# A minibinder against TsaE

The target was tRNA threonylcarbamoyladenosine biosynthesis protein TsaE from Campylobacteraceae.

Target sequence: MSKSCDILALSELKTLVDKLPKDGIVILRGDLSSGKTTLVKAIVKSHGISDIVTSPTFSIMHKYGEIYHYDIYNSGFDGLIKNGLFENLFEDGLHLVEWGDEKLEEMLKKYELPYYVVEIENLGDKRKYSVSNFNI

Starting binder: DLEIVRRLIRKFLRAFGDPKKLREAFDELIKYLVRLAFYYAETGDEEMEERMYRLARIIRKIYKEVKRAQQ

Modelled complex:
């Protein structure tokens, strides 16, 4: 596991996006309104995708090209399992999981699926982004 | 389970030479193996559970090698 930390204004968000993986699993954490969906929008834009991005709170998952966007705020890991979406994380592409919980991490580690965690903390006019890489 | 395997075999045969269809066939196979891992976990067979998710990992690795060779 490796970890890095950046404190960035919104105008500087490209710095973070450029160092995140283009493929695999990224868990996004932070309080409500911390900027998780804003980061998803930036990532989707960086892939050349112009679709309107909203969090899939009711549908749990929405796909933009090769990007899968999940929101498990309401149902947690159990909602992923019930809807057949945990095995979907094995699909080729970039998987962005808002509100990914400890149960999700336990299963990713058990099944040896590498992932990143981005923790977002609102500091007022800037945000702190802590990126942990659970590769291997 | 025989019908699922027959469907997967047909899907791979049809996908030969078509990278998008080949990706879809690999994704379906991998997801099937993960579902088998869940089945074995629920029935308490940890050895078979491990065999299934490790096989899914191997197949995923093979797909990535095939994808890289087609670039």
């Amino acid at each position: 596991m490796s970890k890095s930390c950046d404190i960035l204004a919104l105008s500087e968000l490209k710095t973070l996006v450029d160092k995140l993986p283009k493929d695999g699993i990224v868990i996004l954490r932070g309080d409500l309104s911390s900027g998780k969906t804003t980061l998803v929008k930036a990532i989707v834009k960086s892939h050349g995708i112009s679709d309107i991005v909203t969090s899939p709170t009711f549908s749990i998952m929405h796909k933009y090209g090769e990007i899968y966007h999940y929101d498990i705020y309401n149902s947690g890991f159990d909602g992923l399992i019930k809807n057949g979406l945990f095995e979907n994380l094995f699909e080729d592409g970039l998987h962005l999981v808002e509100w990914g919980d400890e149960k999700l991490e336990e299963m990713l580690k058990k099944y040896e699926l590498p992932y990143y965690v981005v923790e977002i903390e609102n500091l007022g006019d800037k945000r702190k982004y802590s990126v942990s890489n659970f590769n291997i | 389970d025989l019908e699922i395997v027959r469907r997967l075999i047909r899907k791979f045969l049809r996908a030969f030479g078509d990278p998008k269809k080949l990706r879809e066939a690999f994704d379906e196979l991998i997801k099937y193996l993960v579902r088998l891992a869940f089945y074995y976990a629920e029935t308490g067979d940890e050895e078979m559970e491990e065999r299934m998710y490790r096989l899914a990992r191997i197949i995923r690795k093979i797909y990535k090698e095939v994808k890289r060779a087609q670039q």

All structures and binding outcomes here are predictions, with no measurements behind them.

## The middle of binder helix 2 and its neighbours

Step 1 made R35D in binder helix 2, where Arg35 lay against target Glu87 in a salt bridge. Following R35D, the target was predicted to be bound worse than by the starting design, which remained the parent (the best design so far). The variant could not be placed reliably on the target. An acid facing Glu87 probably turned attraction into repulsion.

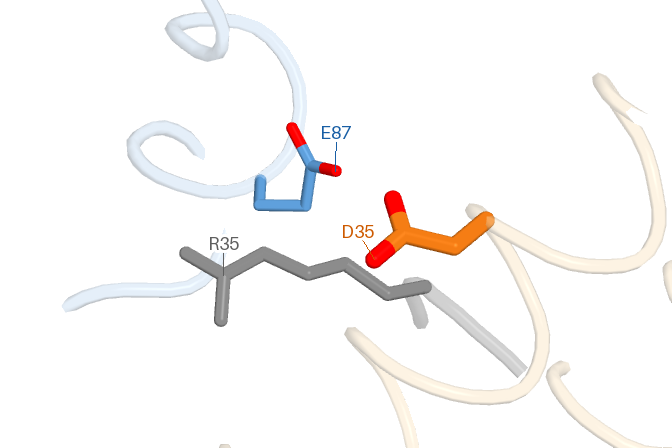
R35D beside target Glu87, with the old side chain gray, the new one orange and target residues blue. Only one of the repeated predictions is pictured each time, with dashes for its possible hydrogen bonds; the text counts only contacts that most of the models share.

Step 2, F38A, cut back a binder ring that rested on target Ile81, Phe86 and Tyr111. Against the target, the F38A form was computed to perform worse than the parent and was dropped. No dependable binding position emerged, and alanine was likely too small to cover this hydrophobic patch.

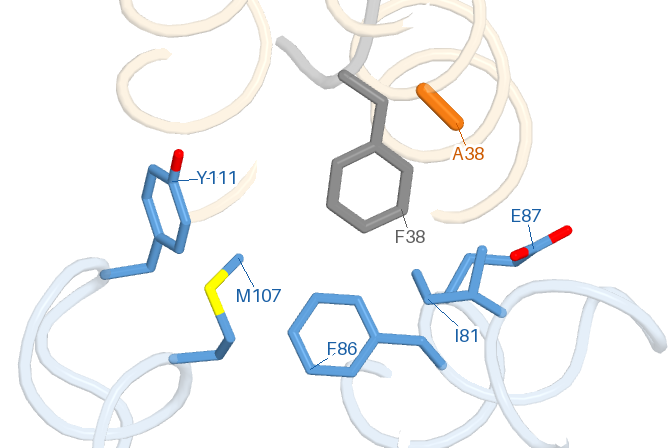
F38A with target Ile81, Phe86, Met107 and Tyr111.

Step 3 combined V34G+Y53E+Y63F. Binder Val34 had touched target Glu87 and Phe90; on helix 3, Tyr53 met target Lys110 and Tyr111, and Tyr63 met target Asp92. So mutated, the binder was expected to bind less readily and was set aside. Its placement was uncertain. Lost packing or a helix loosened by glycine could be responsible, but no mutation can be singled out.

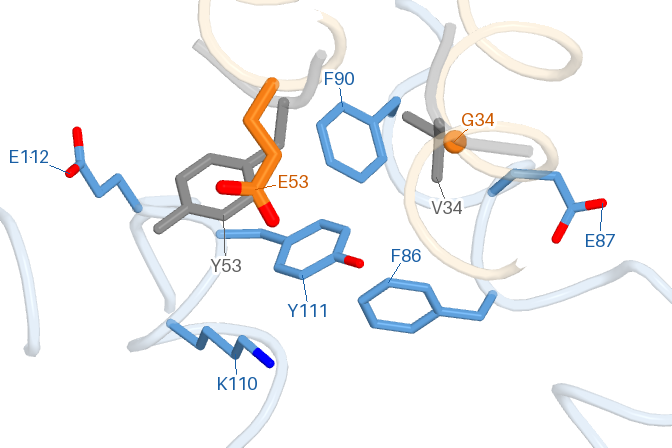
V34G and Y53E laid onto the parent's pose, with target Glu87, Phe90, Lys110 and Tyr111.

## Around target Glu91 and Asp92

Step 4 was R23K. Binder Arg23 formed a salt bridge with target Glu66, touched Asp92 and sat near the like charge of target Lys63. Carrying R23K, the design was predicted to be a stronger binder and became the parent. Lys23 gave up the salt bridge but stayed against Asp92 and hydrogen-bonded to its backbone, suggesting that the smaller charged tip suited this loop.

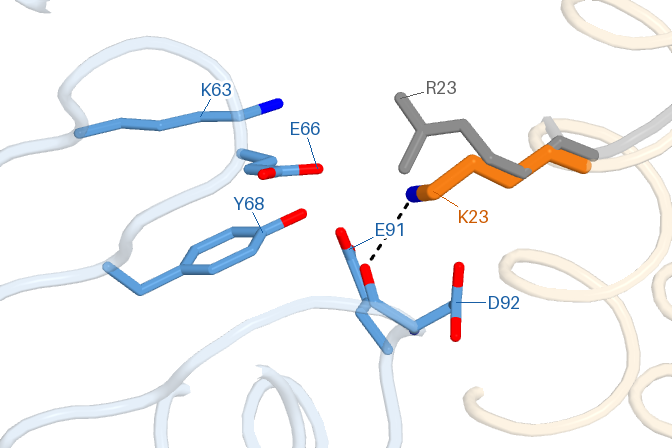
R23K with target Lys63, Glu66 and Asp92.

Step 5, D27R, reversed the charge of binder Asp27, which lay against the similarly negative target Glu91 and hydrogen-bonded to the backbone of target Asp92. Following D27R, the target was modelled as bound worse, so the parent stayed. Arg27 gained a salt bridge to Glu91, but binder Lys31 lost its own, and Lys23 no longer rested on Asp92. The arginine may have displaced as much as it supplied, or more.

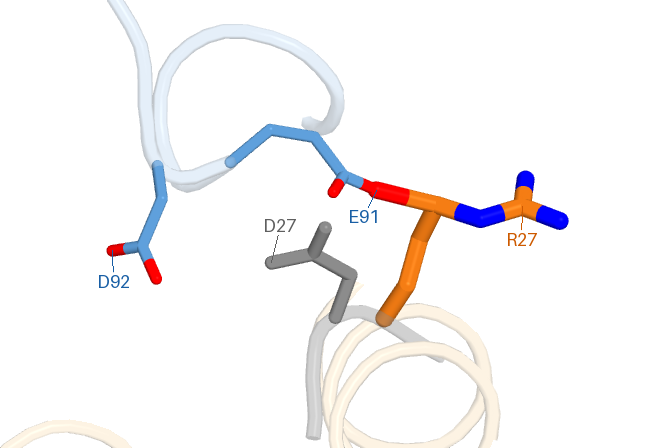
D27R with target Glu91 and Asp92.

## Beside target Lys110 and Tyr111

Step 6 made Y53L, replacing a binder ring that lay across target Lys110 and Tyr111. The Y53L form performed about on a par with the parent in the prediction and was not kept. Leu53 touched only Tyr111, while binder Ala37 lost contact with Tyr111 and Arg54 lost its salt bridge to target Glu112. Hydrophobic contact with Tyr111 may be most of what this position needs.

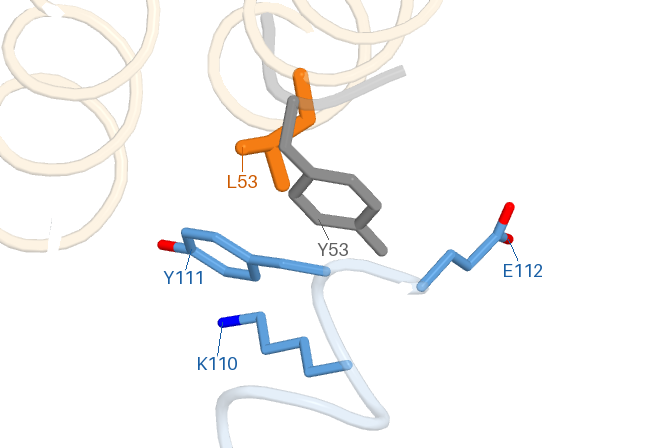
Y53L with target Lys110, Tyr111 and Glu112.

Step 7 combined F38I+E49W+R60F. Binder Phe38 covered the hydrophobic patch, Glu49 made a salt bridge to target Lys110 and a hydrogen bond to Tyr111, and Arg60 bonded to the backbone of target Phe90. With these mutations, the binder was predicted to bind far less readily and was discarded. No trustworthy complex formed to show which mutation mattered.

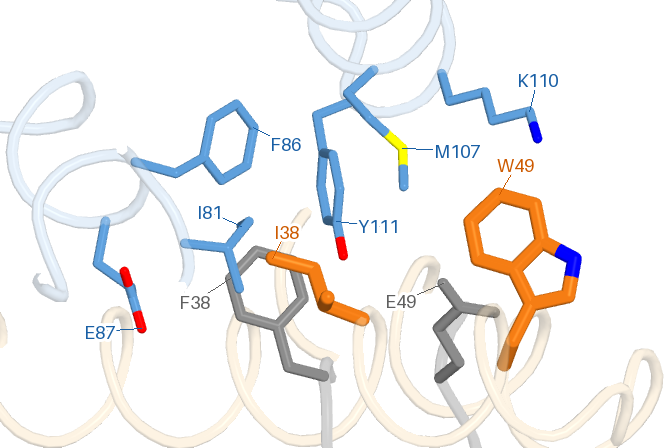
F38I and E49W with target Ile81, Phe86, Lys110 and Tyr111.

Step 8, E49Q, changed only the binder's acidic partner for target Lys110 and Tyr111. Carrying E49Q, the design was expected to be a far weaker binder, and the parent stood. The variant had no reliable placement. Glutamine nearly matches glutamate in shape, so the missing negative charge was the likely cause.

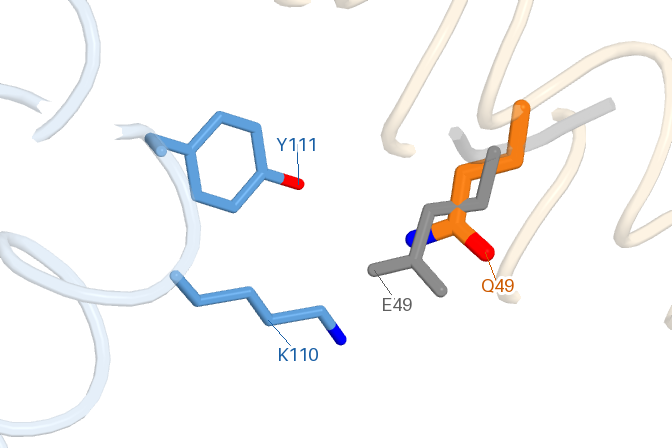
E49Q with target Lys110 and Tyr111.

## The target's stretch from Glu87 to Asp92

Step 9, R35L, returned to the binder arginine paired with target Glu87. Following R35L, the target was predicted to be held less well than by the parent, and Arg35 stayed. Leu35 still touched Glu87 but could not form the salt bridge. Together with R35D, this suggested that the position needs positive charge as well as bulk.

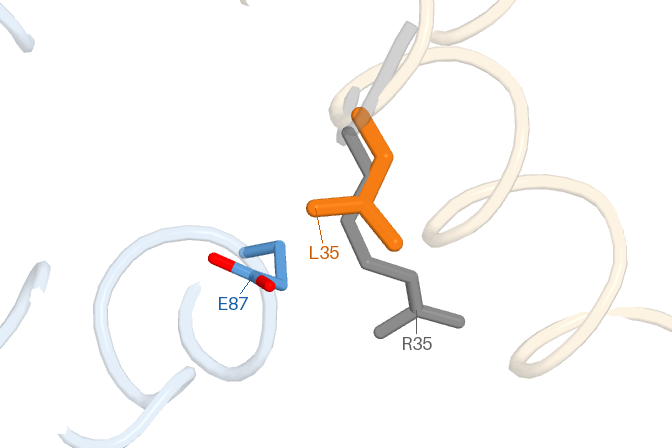
R35L with target Glu87.

Step 10 combined I30V+Y63I+K67S. Binder Ile30 rested on target Phe90, while Tyr63 touched target Asp92 and Lys67 formed a salt bridge with it. Against the target, this form was computed to perform far worse than the parent and was dropped. Its position was unresolved. All three side chains became smaller, which may have loosened the hold on Phe90 and the adjoining loop.

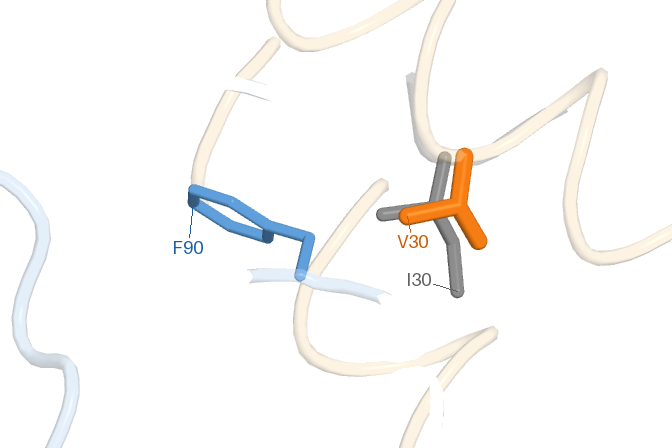
I30V with target Phe90.

Step 11 was K23R+R57K+K67I. Binder Lys23 bonded to the backbone of target Asp92, while Arg57 and Lys67 made salt bridges to target Glu112 and Asp92, respectively. So altered, the binder was modelled as binding far less readily, and the parent was retained. No convincing complex emerged. Steps 10 and 11 both removed the charge of Lys67, a possible common cause that neither isolated.

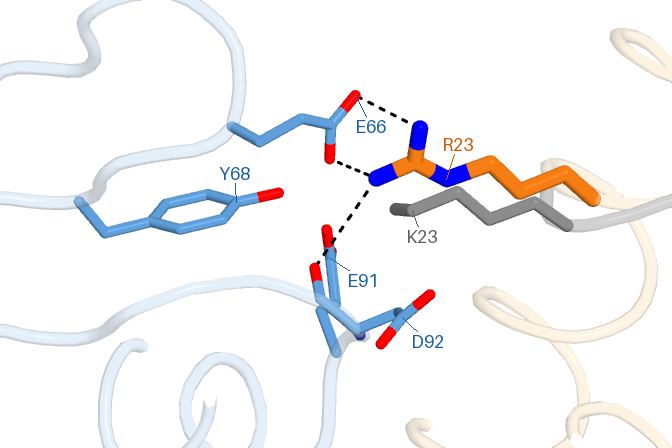
K23R with target Glu66, Tyr68, Glu91 and Asp92.

Step 12 made R60L, replacing the binder arginine that hydrogen-bonded to the backbone of target Phe90. Carrying R60L, the design was a stronger binder by prediction and became the parent, with R23K retained. Leu60 lay against target Asp92, binder Lys23 gained a salt bridge to target Glu91, and Tyr53 reached target Glu112. These adjustments may have outweighed both the lost hydrogen bond and a new approach of binder Glu50 to the like charge of Glu112.

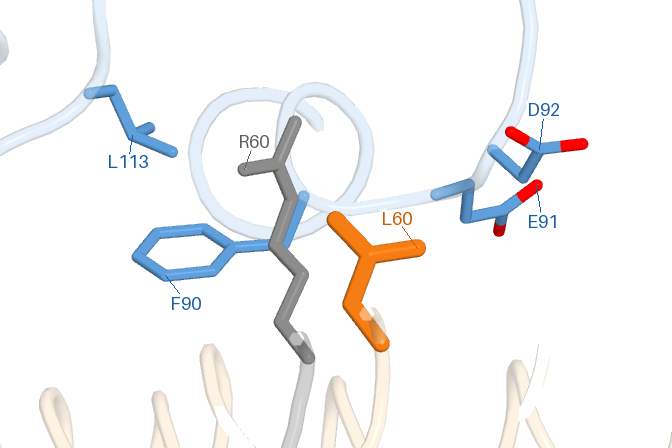
R60L with target Phe90, Asp92 and Leu113.

## Across binder helices 2 and 3

Step 13 combined A37W+F38V+R57F. Binder Ala37 touched target Tyr111, Phe38 sat on the hydrophobic patch, and Arg57 touched target Phe90 while holding Glu112 through a salt bridge and a backbone hydrogen bond. Following these mutations, the target was expected to be bound far worse, and none was kept. The variant could not be seated with confidence. Crowding by tryptophan, poorer coverage by valine and the lost charge were all plausible causes.

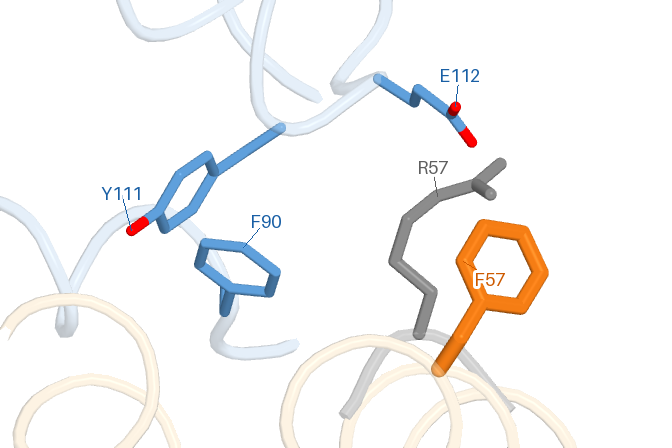
R57F laid onto the parent's pose, with target Phe90, Tyr111 and Glu112.

Step 14 was D27Y+R35N+A56W. Binder Asp27 lay against target Glu91, Arg35 paired with target Glu87, and Ala56 touched target Phe90. This form was predicted to perform far worse than the parent and was set aside. Its contacts could not be established. Losing Arg35 had already proved costly alone, and the added rings may have crowded the interface.

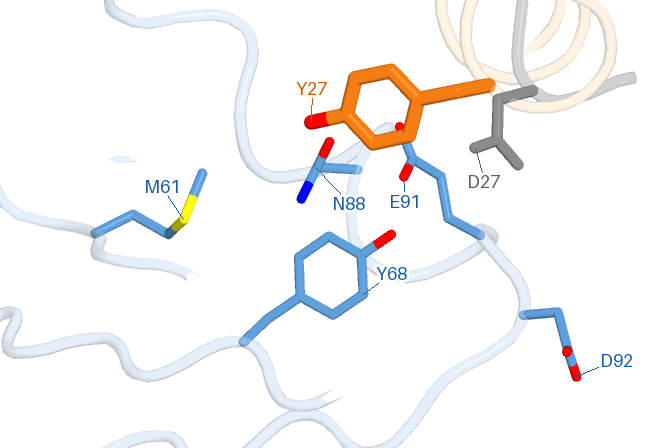
D27Y laid onto the parent's pose, with target Asn88, Glu91 and Asp92.

Step 15 combined F38L+R54Y+K67R. Binder Phe38 touched target Ile81, Phe86 and Tyr111; Arg54 paired with target Glu112, and Lys67 with target Glu66 and Asp92. With these mutations, the binder was computed to bind less readily, so the parent stayed. Leu38 kept the same partners, Tyr54 made no lasting contact, and Arg67 paired only with Asp92. Binder Arg57 also came away from target Phe90. Lost salt bridges or thinner hydrophobic coverage could explain the decline.

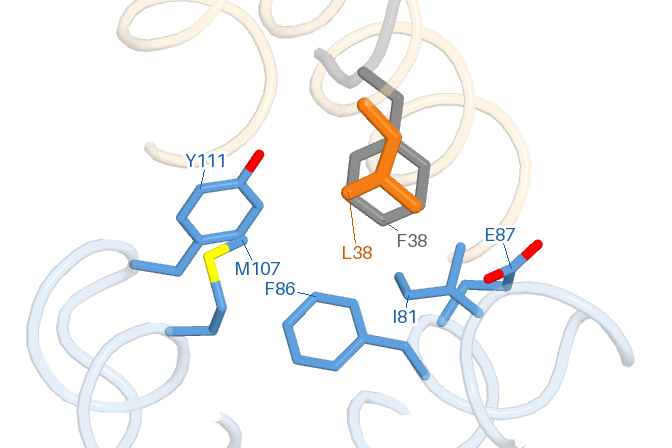
F38L with target Ile81, Phe86 and Tyr111.

Step 16 was F26Y+D27R+L60Y. Binder Phe26 had no consistent contact with the target, Asp27 lay against target Glu91, and Leu60 touched target Asp92. Carrying all three, the design was predicted to be a far stronger binder and became the parent.

The binder shifted on the target. Tyr26 rested on target Phe90 and hydrogen-bonded to its backbone, Arg27 paired with Glu91, and Tyr60 lay against target Phe90, Leu113 and Pro114. Binder Val34 gained target Phe86 and Tyr111, Tyr53 gained target Met107, and Lys23 lost its bridge to Glu91. Enclosing Phe90 with aromatic rings probably helped, although no mutation can take sole credit. D27R alone had been unfavourable in an earlier parent, so its effect may depend on its neighbours.

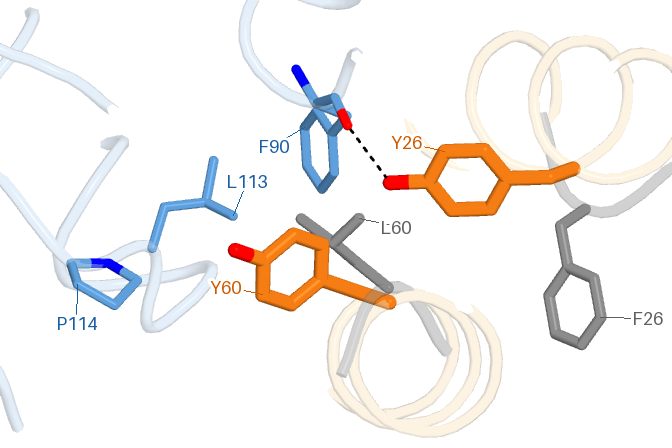
L60Y and F26Y, with the old binder laid onto the new pose, beside target Phe90, Leu113 and Pro114.

Step 17 made L55T at a binder helix 3 position without sustained target contact. Following L55T, the target was predicted to be bound about as well as by the parent, which was kept. Thr55 likewise made no lasting contact, probably explaining the indifference.

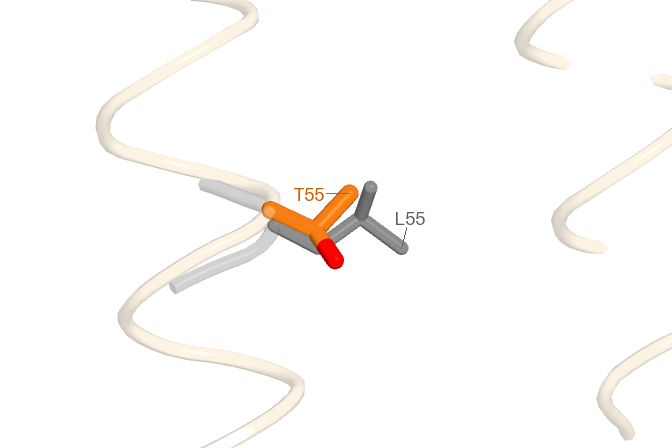
L55T, with no target residue near enough to be drawn.

## The interface as a whole

The best design came from step 16. It differed from the start by R23K+F26Y+D27R+R60Y and was predicted to bind far better.

Final binder: DLEIVRRLIRKFLRAFGDPKKLKEAYRELIKYLVRLAFYYAETGDEEMEERMYRLARIIYKIYKEVKRAQQ

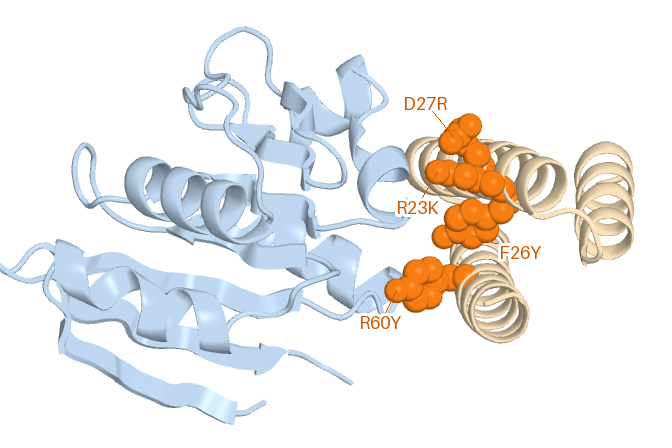
The final complex, with the target pale blue, the binder pale orange and side chains that differ from the start as orange spheres.

The predictions favour a hydrophobic centre. Binder Phe38 covered target Phe77, Ile81, Phe86 and Met107, and every variant with a smaller residue there fared worse, though only alanine was tested alone. Binder Tyr26, Ile30, Val34 and Tyr60 surrounded target Phe90. Position 53, against target Tyr111, accepted tyrosine or leucine.

Around that centre, they favour positive binder residues facing the target's acids: Arg35 at Glu87, Arg27 at Glu91, Arg57 and Lys61 at Glu112, and Lys64 and Lys67 at Asp92. Single mutations support Arg35 most directly, whereas Arg27 was favoured only alongside Tyr26 and Tyr60. Lysine was preferred at binder position 23 and glutamate at 49, although neither was among the final pose's contacts.

The predictions argue against removing the charge of Arg35 or Glu49, shrinking Phe38, trimming several contact residues at once, or adding a salt bridge at the expense of existing contacts.